# Antibody substitutions against a bacterial MaoC-like protein

Target, a bacterial MaoC-like domain-containing protein: MSLNASDLKEGTTHSARLVEDLKRTQIVQYAGSSGDYNPIHTDELFATQAAGYPGVFAHGMLTMGMTGKMLTDYVGDGRLTKFGVRFTNQVWPGDDLDSTATFENMEDVDGETLANFEVTTINQDGAVVLKGYAQARVD

Starting antibody Fv: VH: QVQLLESGAVLARPGTSVKISCKASGFTFTEYIMHWVKQRPGQGLEWIGGNLALLDRTMYDPKFQGRVTITADTSTSTVFMELSSLRSEDTAVYYCARGIRRRFAYWGQGTLVTVSS VL: DIQMTQSPSSLSASVGDRVTITCKASQDISDFLSWYQQKPEKAPKSLIYYADNLADGVPSRFSGSGSGTDYTLTISSLQPEDFATYYCLQMKSYPYTFGGGTKVEIK

Predicted complex (target, then binder):
């Protein structure tokens, strides 16, 4: 459940499958729970005919949420102290997503050991859809 | 604009090795899987394998594993395919390709490898 | 491995004909099927992805349909530039596998 400093060295990675064959209904569920009803995510006719996209696509924050769950599962509940991302490509219905946290270094802050990670989420084509960093308190 | 430029045709003898290349431009090379596809003269298409340089991950069709090595050079944005212990059935055009949204949207021009004694 | 059985292996047709080509997968591929057109000595060109989505720049006479294991490419009115070999490809799981191809010839 919790991550130990002794298990981390430069280049240590943790990976997880976030979703297989992302469904439009999952995007709709996120729209409801988040209150983000932007029609580029929810209305196929608007996305294609008004906005010029090939179809609806996932909210970036849905992808961040799934990546965040992987991080919390890895480092333990209540341990994640920083998590920041950039969204680099759209996530489409039908995508498989995989996320990797790569350990970079540790630092001591106010008597706590904090591990720093690079975070990358990719789709089935290898395309990076999310790139960022995470920081977590370790034992 | 995405471009995939393959190396020139190769004539090789059976039992030797060949290494061909595919130079990519117009996208962030390390962040996409680069694929290789074989086509024997007058025959269909056959997926060989691919490489994701970002994670140093390589995947192969089991039929080619052991004889094919796919590598990448991130400094030149180039993916390579090396085929060893060449046989006559290795005579083919070899395409590199990049996938997007579960299709090969971008293809190299093809590299003819001819294996003859 | 997922096998793709494409039929027919060849067909002859006249300009203006409706042409259908089928691919059958050995297991469910979740509509992760694409279609390619290849002319002699050229790289393949993407036509359709996700079973029924037209790739950019592809004429509307091309269409795809099907689900599960059974997929069809249709050319509603064959044009002179459509004489080529057509391939399906599944990208559900590795190894990715092509159908055997269908050569469309002028009658």
């Amino acid at each position: 459940m919790s991550l130990n400093a002794s298990d981390l060295k430069e280049g240590t990675t943790h990976s997880a499958r976030l979703v297989e064959d992302l469904k439009r209904t999952q995007i709709v569920q996120y729209a409801g729970s988040s209150g983000d009803y932007n029609p580029i995510h929810t209305d196929e006719l608007f996305a294609t005919q008004a906005a010029g996209y090939p179809g609806v696509f996932a909210h970036g924050m849905l992808t961040m949420g799934m990546t965040g769950k992987m991080l919390t599962d890895y480092v333990g509940d209540g341990r994640l102290t920083k998590f920041g991302v950039r969204f680099t490509n759209q996530v489409w219905p039908g995508d498989d997503l995989d996320s990797t946290a790569t350990f970079e270094n540790m630092e001591d802050v106010d008597g706590e050991t904090l591990a720093n990670f690079e975070v990358t989420t990719i789709n089935q084509d290898g395309a990076v859809v999310l790139k960022g960093y995470a920081q977590a308190r370790v034992d | 604009q995405v471009q995939l430029l393959e190396s020139g045709a190769v004539l090789a003898r059976p039992g030797t090795s060949v290494k061909i290349s595919c130079k990519a431009s117009g996208f962030t090379f390390t962040e996409y899987i680069m694929h290789w596809v074989k086509q024997r003269p007058g025959q269909g298409l056959e997926w060989i394998g691919g490489n994701l340089a970002l994670l140093d991950r390589t995947m192969y069709d089991p039929k080619f594993q052991g004889r094919v090595t796919i590598t990448a050079d991130t400094s030149t944005s180039t993916v390579f395919m090396e085929l060893s212990s060449l046989r006559s059935e290795d005579t083919a055009v070899y395409y590199c390709a990049r996938g997007i949204r579960r299709r090969f949207a971008y293809w190299g021009q093809g590299t003819l490898v001819t294996v003859s004694s | 491995d997922i096998q793709m059985t494409q039929s027919p292996s060849s067909l002859s047709a006249s300009v203006g004909d409706r042409v259908t080509i089928t691919c059958k997968a050995s297991q469910d591929i979740s509509d992760f099927l694409s279609w390619y057109q290849q002319k002699p000595e050229k790289a393949p060109k993407s036509l359709i992805y996700y079973a029924d989505n037209l790739a950019d720049g592809v004429p509307s006479r091309f269409s795809g349909s099907g689900s599960g294991t059974d997929y069809t490419l249709t050319i509603s009115s064959l044009q002179p530039e459509d004489f080529a070999t057509y391939y399906c490809l599944q990208m559900k799981s590795y190894p990715y596998t092509f159908g055997g191809g269908t050569k469309v010839e002028i009658k």

The site consisted mostly of target loops, including Asp21, Pro54, Trp92 to Asp95 and Gln124 to Val128, with neighbouring strand residues such as Asp96, Thr100, Ile122 and Lys131. Numbering is sequential along each chain. Each candidate was built on, and compared with, the best design so far, called the template. All structures and binding effects here were computed, not measured.

Candidate 1. Heavy-chain E31D+I33W was predicted to make the antibody bind far worse. Glu31 had formed a salt bridge with target Lys131, while Ile33 lay against target Asp125 and Gly126. No reliable pose emerged, so the shorter acid and the bulkier ring remained equally suspect.

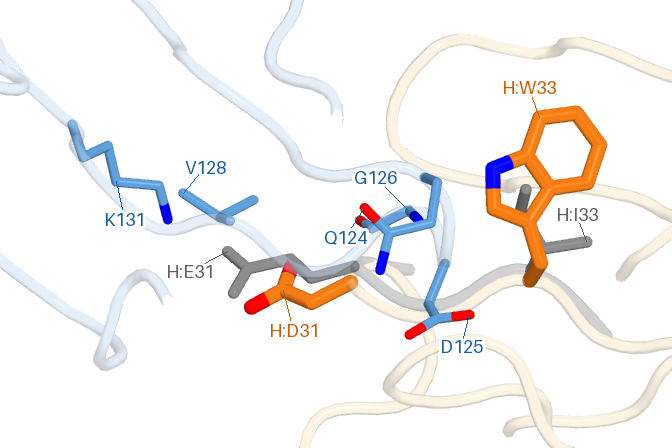
Heavy-chain E31D+I33W overlaid on the template's pose near target Asp125 and Lys131, with old side chains gray, new ones orange and target residues blue. Dashes in these pictures mark polar contacts in a single prediction; the text goes by what most predictions agree on, which may be fewer bonds.

Candidate 2. The heavy-chain Y32R+I100D variant far outperformed the template in predicted binding and replaced it. Arg32 touched target Ala127 as tyrosine had, and Asp100, like isoleucine, only grazed target Asp125. Heavy-chain Glu31 lost its backbone hydrogen bond to Ala127. These contacts did not explain the gain.

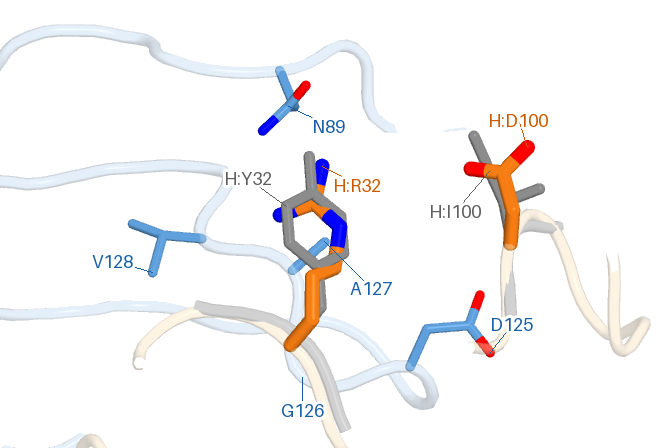
Heavy-chain Y32R+I100D near target Asp125 and Ala127.

Candidate 3. With heavy-chain L55Y + light-chain F32H, the antibody ranked alongside the template in predicted binding, and neither substitution was kept. Tyr55 retained leucine's contact with target Thr100 and also reached Ile122. His32 retained phenylalanine's contact with target Gly94 but lost Asp21, so the changes may have offset each other.

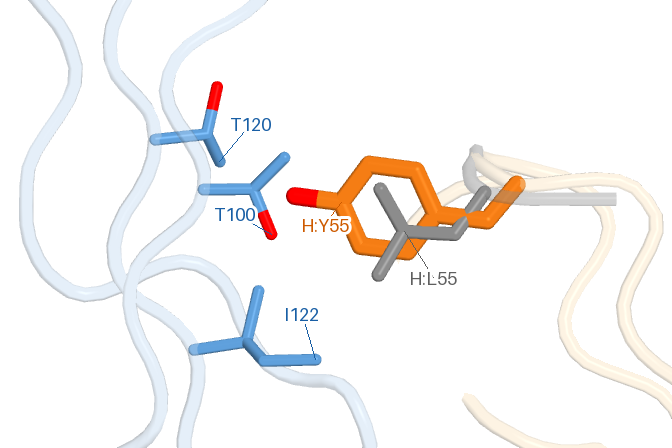
Heavy-chain L55Y near target Thr100, Thr120 and Ile122.

Candidate 4. Heavy-chain R101I+R102L made predicted binding far worse, leaving no dependable pose. In CDR-H3, Arg101 had rested against target Pro54 and Trp92. Arg102 had formed a salt bridge with target Asp96 and a hydrogen bond to the Gly94 backbone, neither of which a leucine side chain can supply.

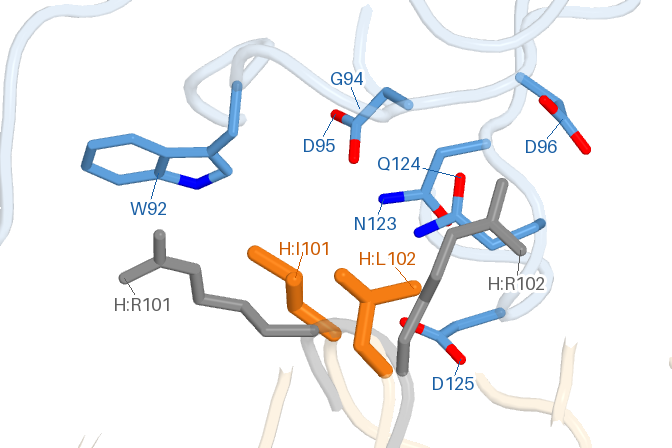
Heavy-chain R101I+R102L overlaid on the template's pose near target Trp92, Gly94 and Asp96.

Candidate 5. The heavy-chain R32Y+D100I + light-chain M91K variant underperformed the template in predicted binding. Lys91 turned methionine's marginal contact with target Asp125 into a salt bridge, and two hydrogen bonds appeared elsewhere. The heavy-chain reversions left their own contacts unchanged, but probably surrendered the earlier gain.

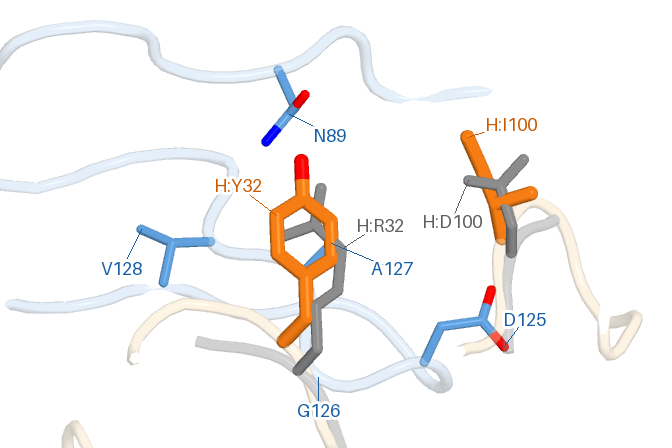
Heavy-chain R32Y+D100I near target Asp125 and Ala127.

Candidate 6. With heavy-chain L54I + light-chain F32W, the antibody ranked far below the template as a predicted binder. Ile54 lost leucine's faint contact with target Ile122, while Trp32 kept target Gly94 but lost Asp21. Such small differences hardly accounted for the drop.

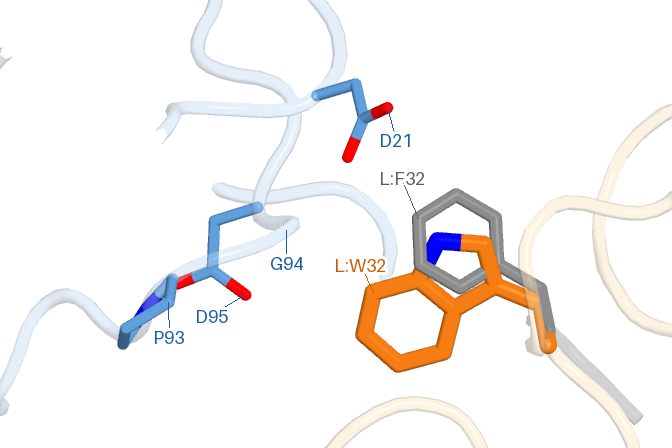
Light-chain F32W near target Asp21 and Gly94.

Candidate 7. Heavy-chain I33W+L55I+D100E was predicted to weaken binding greatly. Trp33 kept the backbone hydrogen bond to target Asp125 but lost Gly126, Ile55 no longer reached target Thr100, and Glu100 still just brushed Asp125. The salt bridge from heavy-chain Glu31 to target Lys131 also disappeared, suggesting a poorer fit along this edge.

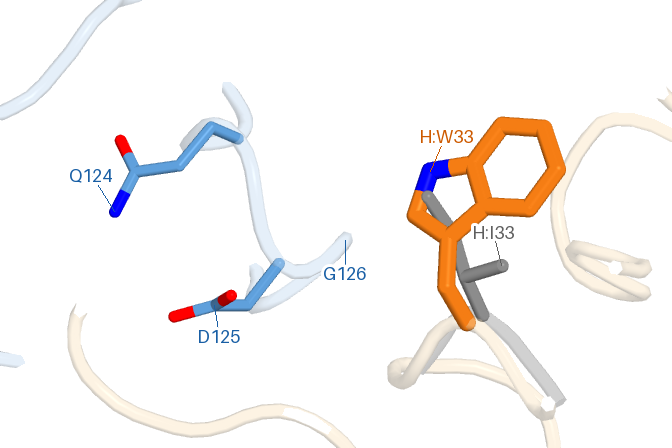
Heavy-chain I33W near target Gln124, Asp125 and Gly126.

Candidate 8. The heavy-chain R101M + light-chain M91W variant fell far short of the template in predicted binding, and its placement was uncertain. Methionine removed a positive charge beside target Pro54 and Trp92. Tryptophan added bulk where Met91 had only skimmed target Asp125, possibly crowding that loop.

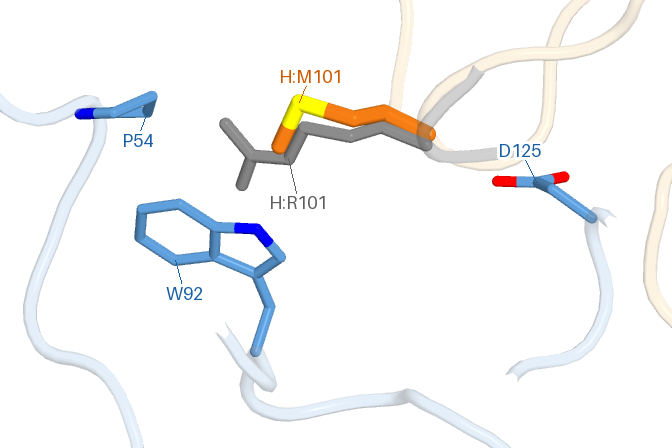
Heavy-chain R101M near target Pro54, Trp92 and Asp125.

Candidate 9. With heavy-chain L52F+R102W, predicted binding ranked far below the template's, again without a reliable pose. Leu52 had sat against target Gly126, where a ring might not fit. Tryptophan could not replace the charge that Arg102 offered target Asp96.

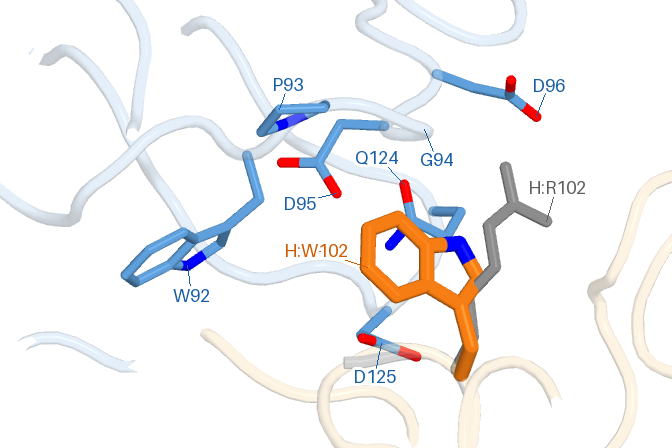
Heavy-chain R102W overlaid on the template's pose near target Gly94, Asp96 and Gln124.

Candidate 10. Heavy-chain G99R+R101W made the antibody a far worse predicted binder, with no trustworthy pose. Gly99 had lain just within reach of target Asp125. Arginine might have paired with that acid, but its bulk, or a rigid ring in place of Arg101 beside target Trp92, may have disrupted CDR-H3.

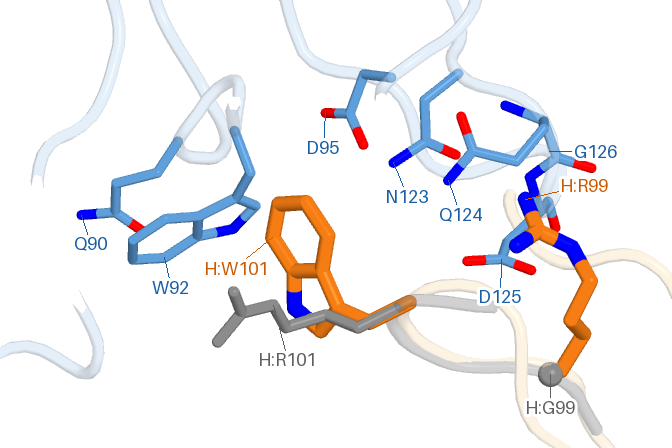
Heavy-chain G99R+R101W overlaid on the template's pose near target Trp92 and Asp125.

Candidate 11. The heavy-chain E31F+R102N variant's predicted binding trailed the template's by a wide margin, and no convincing pose was found. The substitutions removed the charged partners of both target Lys131 and Asp96, a plausible cause of the decline.

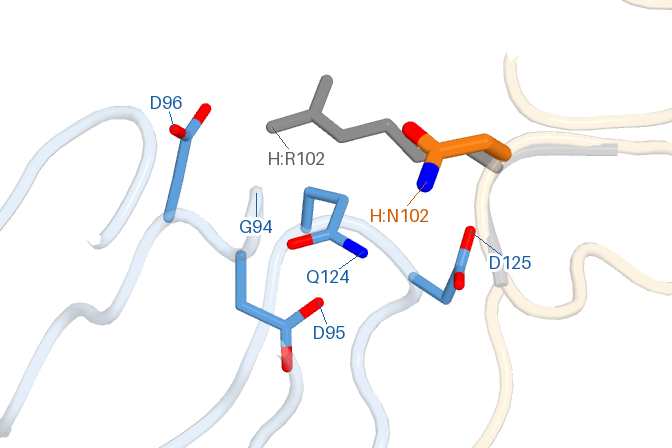
Heavy-chain R102N overlaid on the template's pose near target Gly94, Asp96 and Gln124.

Candidate 12. With heavy-chain I33Y+R102H, the antibody ranked far beneath the template in predicted binding. Tyr33 preserved isoleucine's contacts. His102 hydrogen-bonded to target Gly94 and Gln124 but lost the Asp96 salt bridge and the backbone bond to Asp125, while heavy-chain Asp100 sat close to the like-charged Asp125. New contacts from light-chain Tyr50 apparently could not compensate.

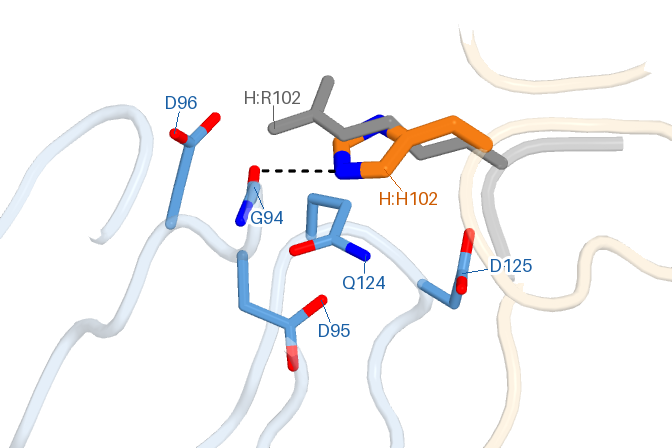
Heavy-chain R102H near target Gly94, Asp96 and Gln124.

Candidate 13. Heavy-chain L55Y + light-chain F32H+N53I was predicted to improve binding, and this became the template. Tyr55 traded target Thr100 for Ile122, and His32 hydrogen-bonded to target Asp21, which phenylalanine's ring cannot do. Ile53 brushed target Pro54, where asparagine had made no steady contact. Only N53I distinguished this design from candidate 3, so it seemed to tip the balance in this combination, perhaps by adjusting how the light chain sat.

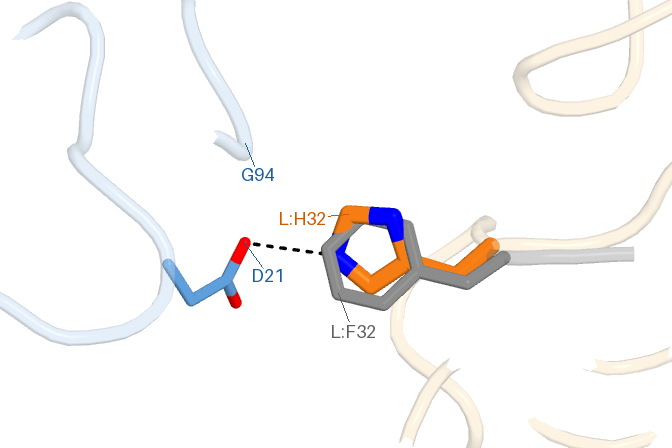
Light-chain F32H near target Asp21 and Gly94.

Candidate 14. The heavy-chain R101V+R102N variant greatly underperformed the template in predicted binding and gave no credible pose. Valine was probably too short to cover target Pro54 and Trp92, and asparagine lacked arginine's reach and charge for target Asp96.

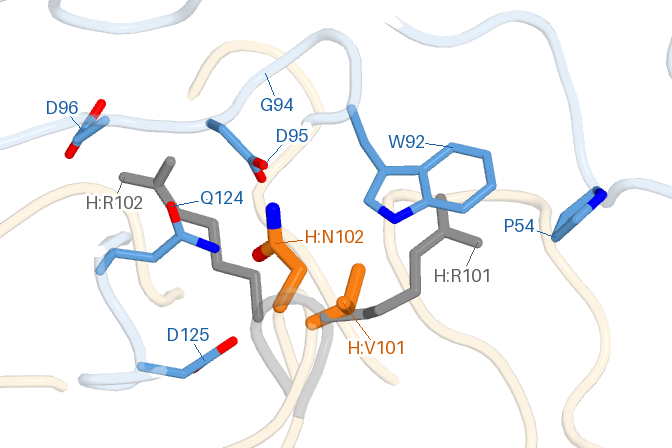
Heavy-chain R101V+R102N overlaid on the template's pose near target Pro54, Trp92 and Asp96.

Candidate 15. With heavy-chain M34L+R57K, the antibody ranked above the template in predicted binding and took its place. Neither residue at position 34 touched the target steadily, and Lys57 gave up arginine's slight contact with target Ile122. Light-chain Tyr50 gained a contact with target Pro93, so the benefit may have been indirect.

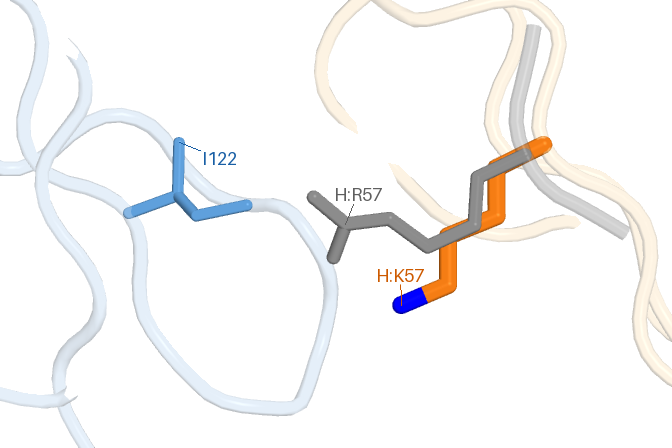
Heavy-chain R57K near target Ile122.

Candidate 16. Heavy-chain R101M + light-chain H32S was predicted to make binding worse. Met101 kept arginine's contacts with target Pro54, Trp92 and Asp125, suggesting that a long, flexible side chain could fill this spot without a charge. Ser32 lost target Asp21 and Gly94, and light-chain Tyr50 lost Pro93 and Gly94, making the light chain the likelier source of the decline.

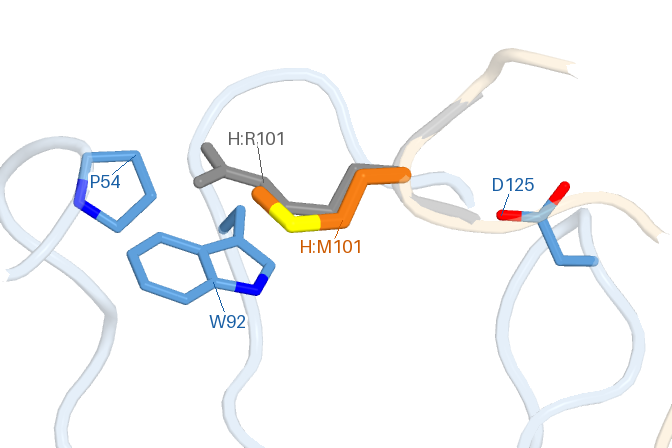
Heavy-chain R101M near target Pro54, Trp92 and Asp125.

Candidate 17. The heavy-chain L54M + light-chain S30F variant lagged behind the template in predicted binding. Met54 settled against target Val128 but lost leucine's faint contacts with Thr120 and Ile122. Phe30 merely grazed target Asp21, as serine had, plus Lys23. Light-chain Tyr50 again lost target Pro93, which may have contributed.

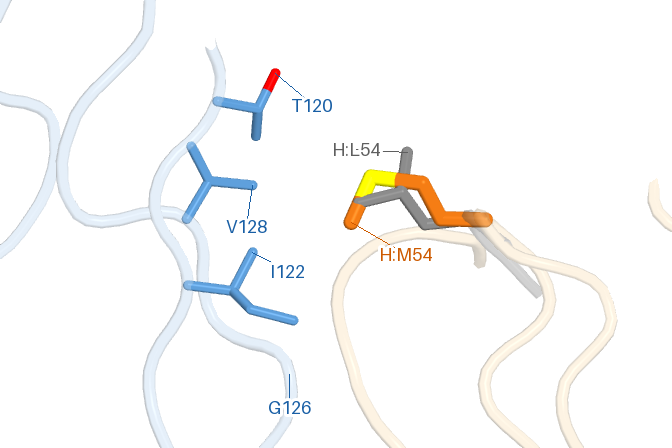
Heavy-chain L54M near target Thr120, Ile122 and Val128.

Candidate 15 was the best design overall, with a confidently modelled interface and far better predicted binding than the start. It carried heavy-chain Y32R+M34L+L55Y+R57K+I100D and light-chain F32H+N53I.

Final antibody Fv: VH: QVQLLESGAVLARPGTSVKISCKASGFTFTERILHWVKQRPGQGLEWIGGNLALYDKTMYDPKFQGRVTITADTSTSTVFMELSSLRSEDTAVYYCARGDRRRFAYWGQGTLVTVSS VL: DIQMTQSPSSLSASVGDRVTITCKASQDISDHLSWYQQKPEKAPKSLIYYADILADGVPSRFSGSGSGTDYTLTISSLQPEDFATYYCLQMKSYPYTFGGGTKVEIK

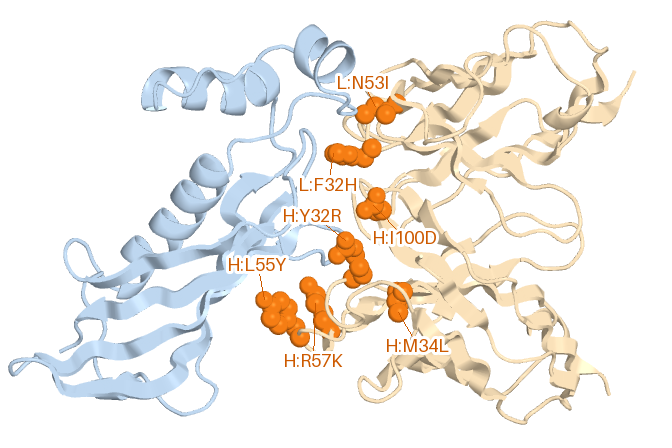
The final complex, with the target pale blue, the antibody pale orange and side chains differing from the start shown as orange spheres.

The predictions favored an interface centred on CDR-H3: a long side chain at heavy-chain 101 against target Pro54 and Trp92, and arginine at 102 for target Asp96 and the Gly94 backbone. Along the target's Asp125 to Lys131 stretch, they favored heavy-chain Glu31 for its salt bridge, aliphatic Ile33 and Leu52 against the loop, and Arg32 together with Asp100. At the edges, they favored aromatic residues: heavy-chain Tyr55 over target Thr100 and Ile122, light-chain Tyr50 over Pro93 and Gly94, and light-chain His32 as a hydrogen-bond partner for Asp21. Tyr55 and His32 helped only when accompanied by light-chain Ile53.

Every candidate that replaced heavy-chain Glu31 or Arg102, or put a ring at heavy-chain 33 or 52, had far worse predicted binding. Those substitutions always came with others, so their individual costs remained uncertain, but the predictions favored preserving both salt bridges and avoiding extra bulk around target Asp125 and Gly126.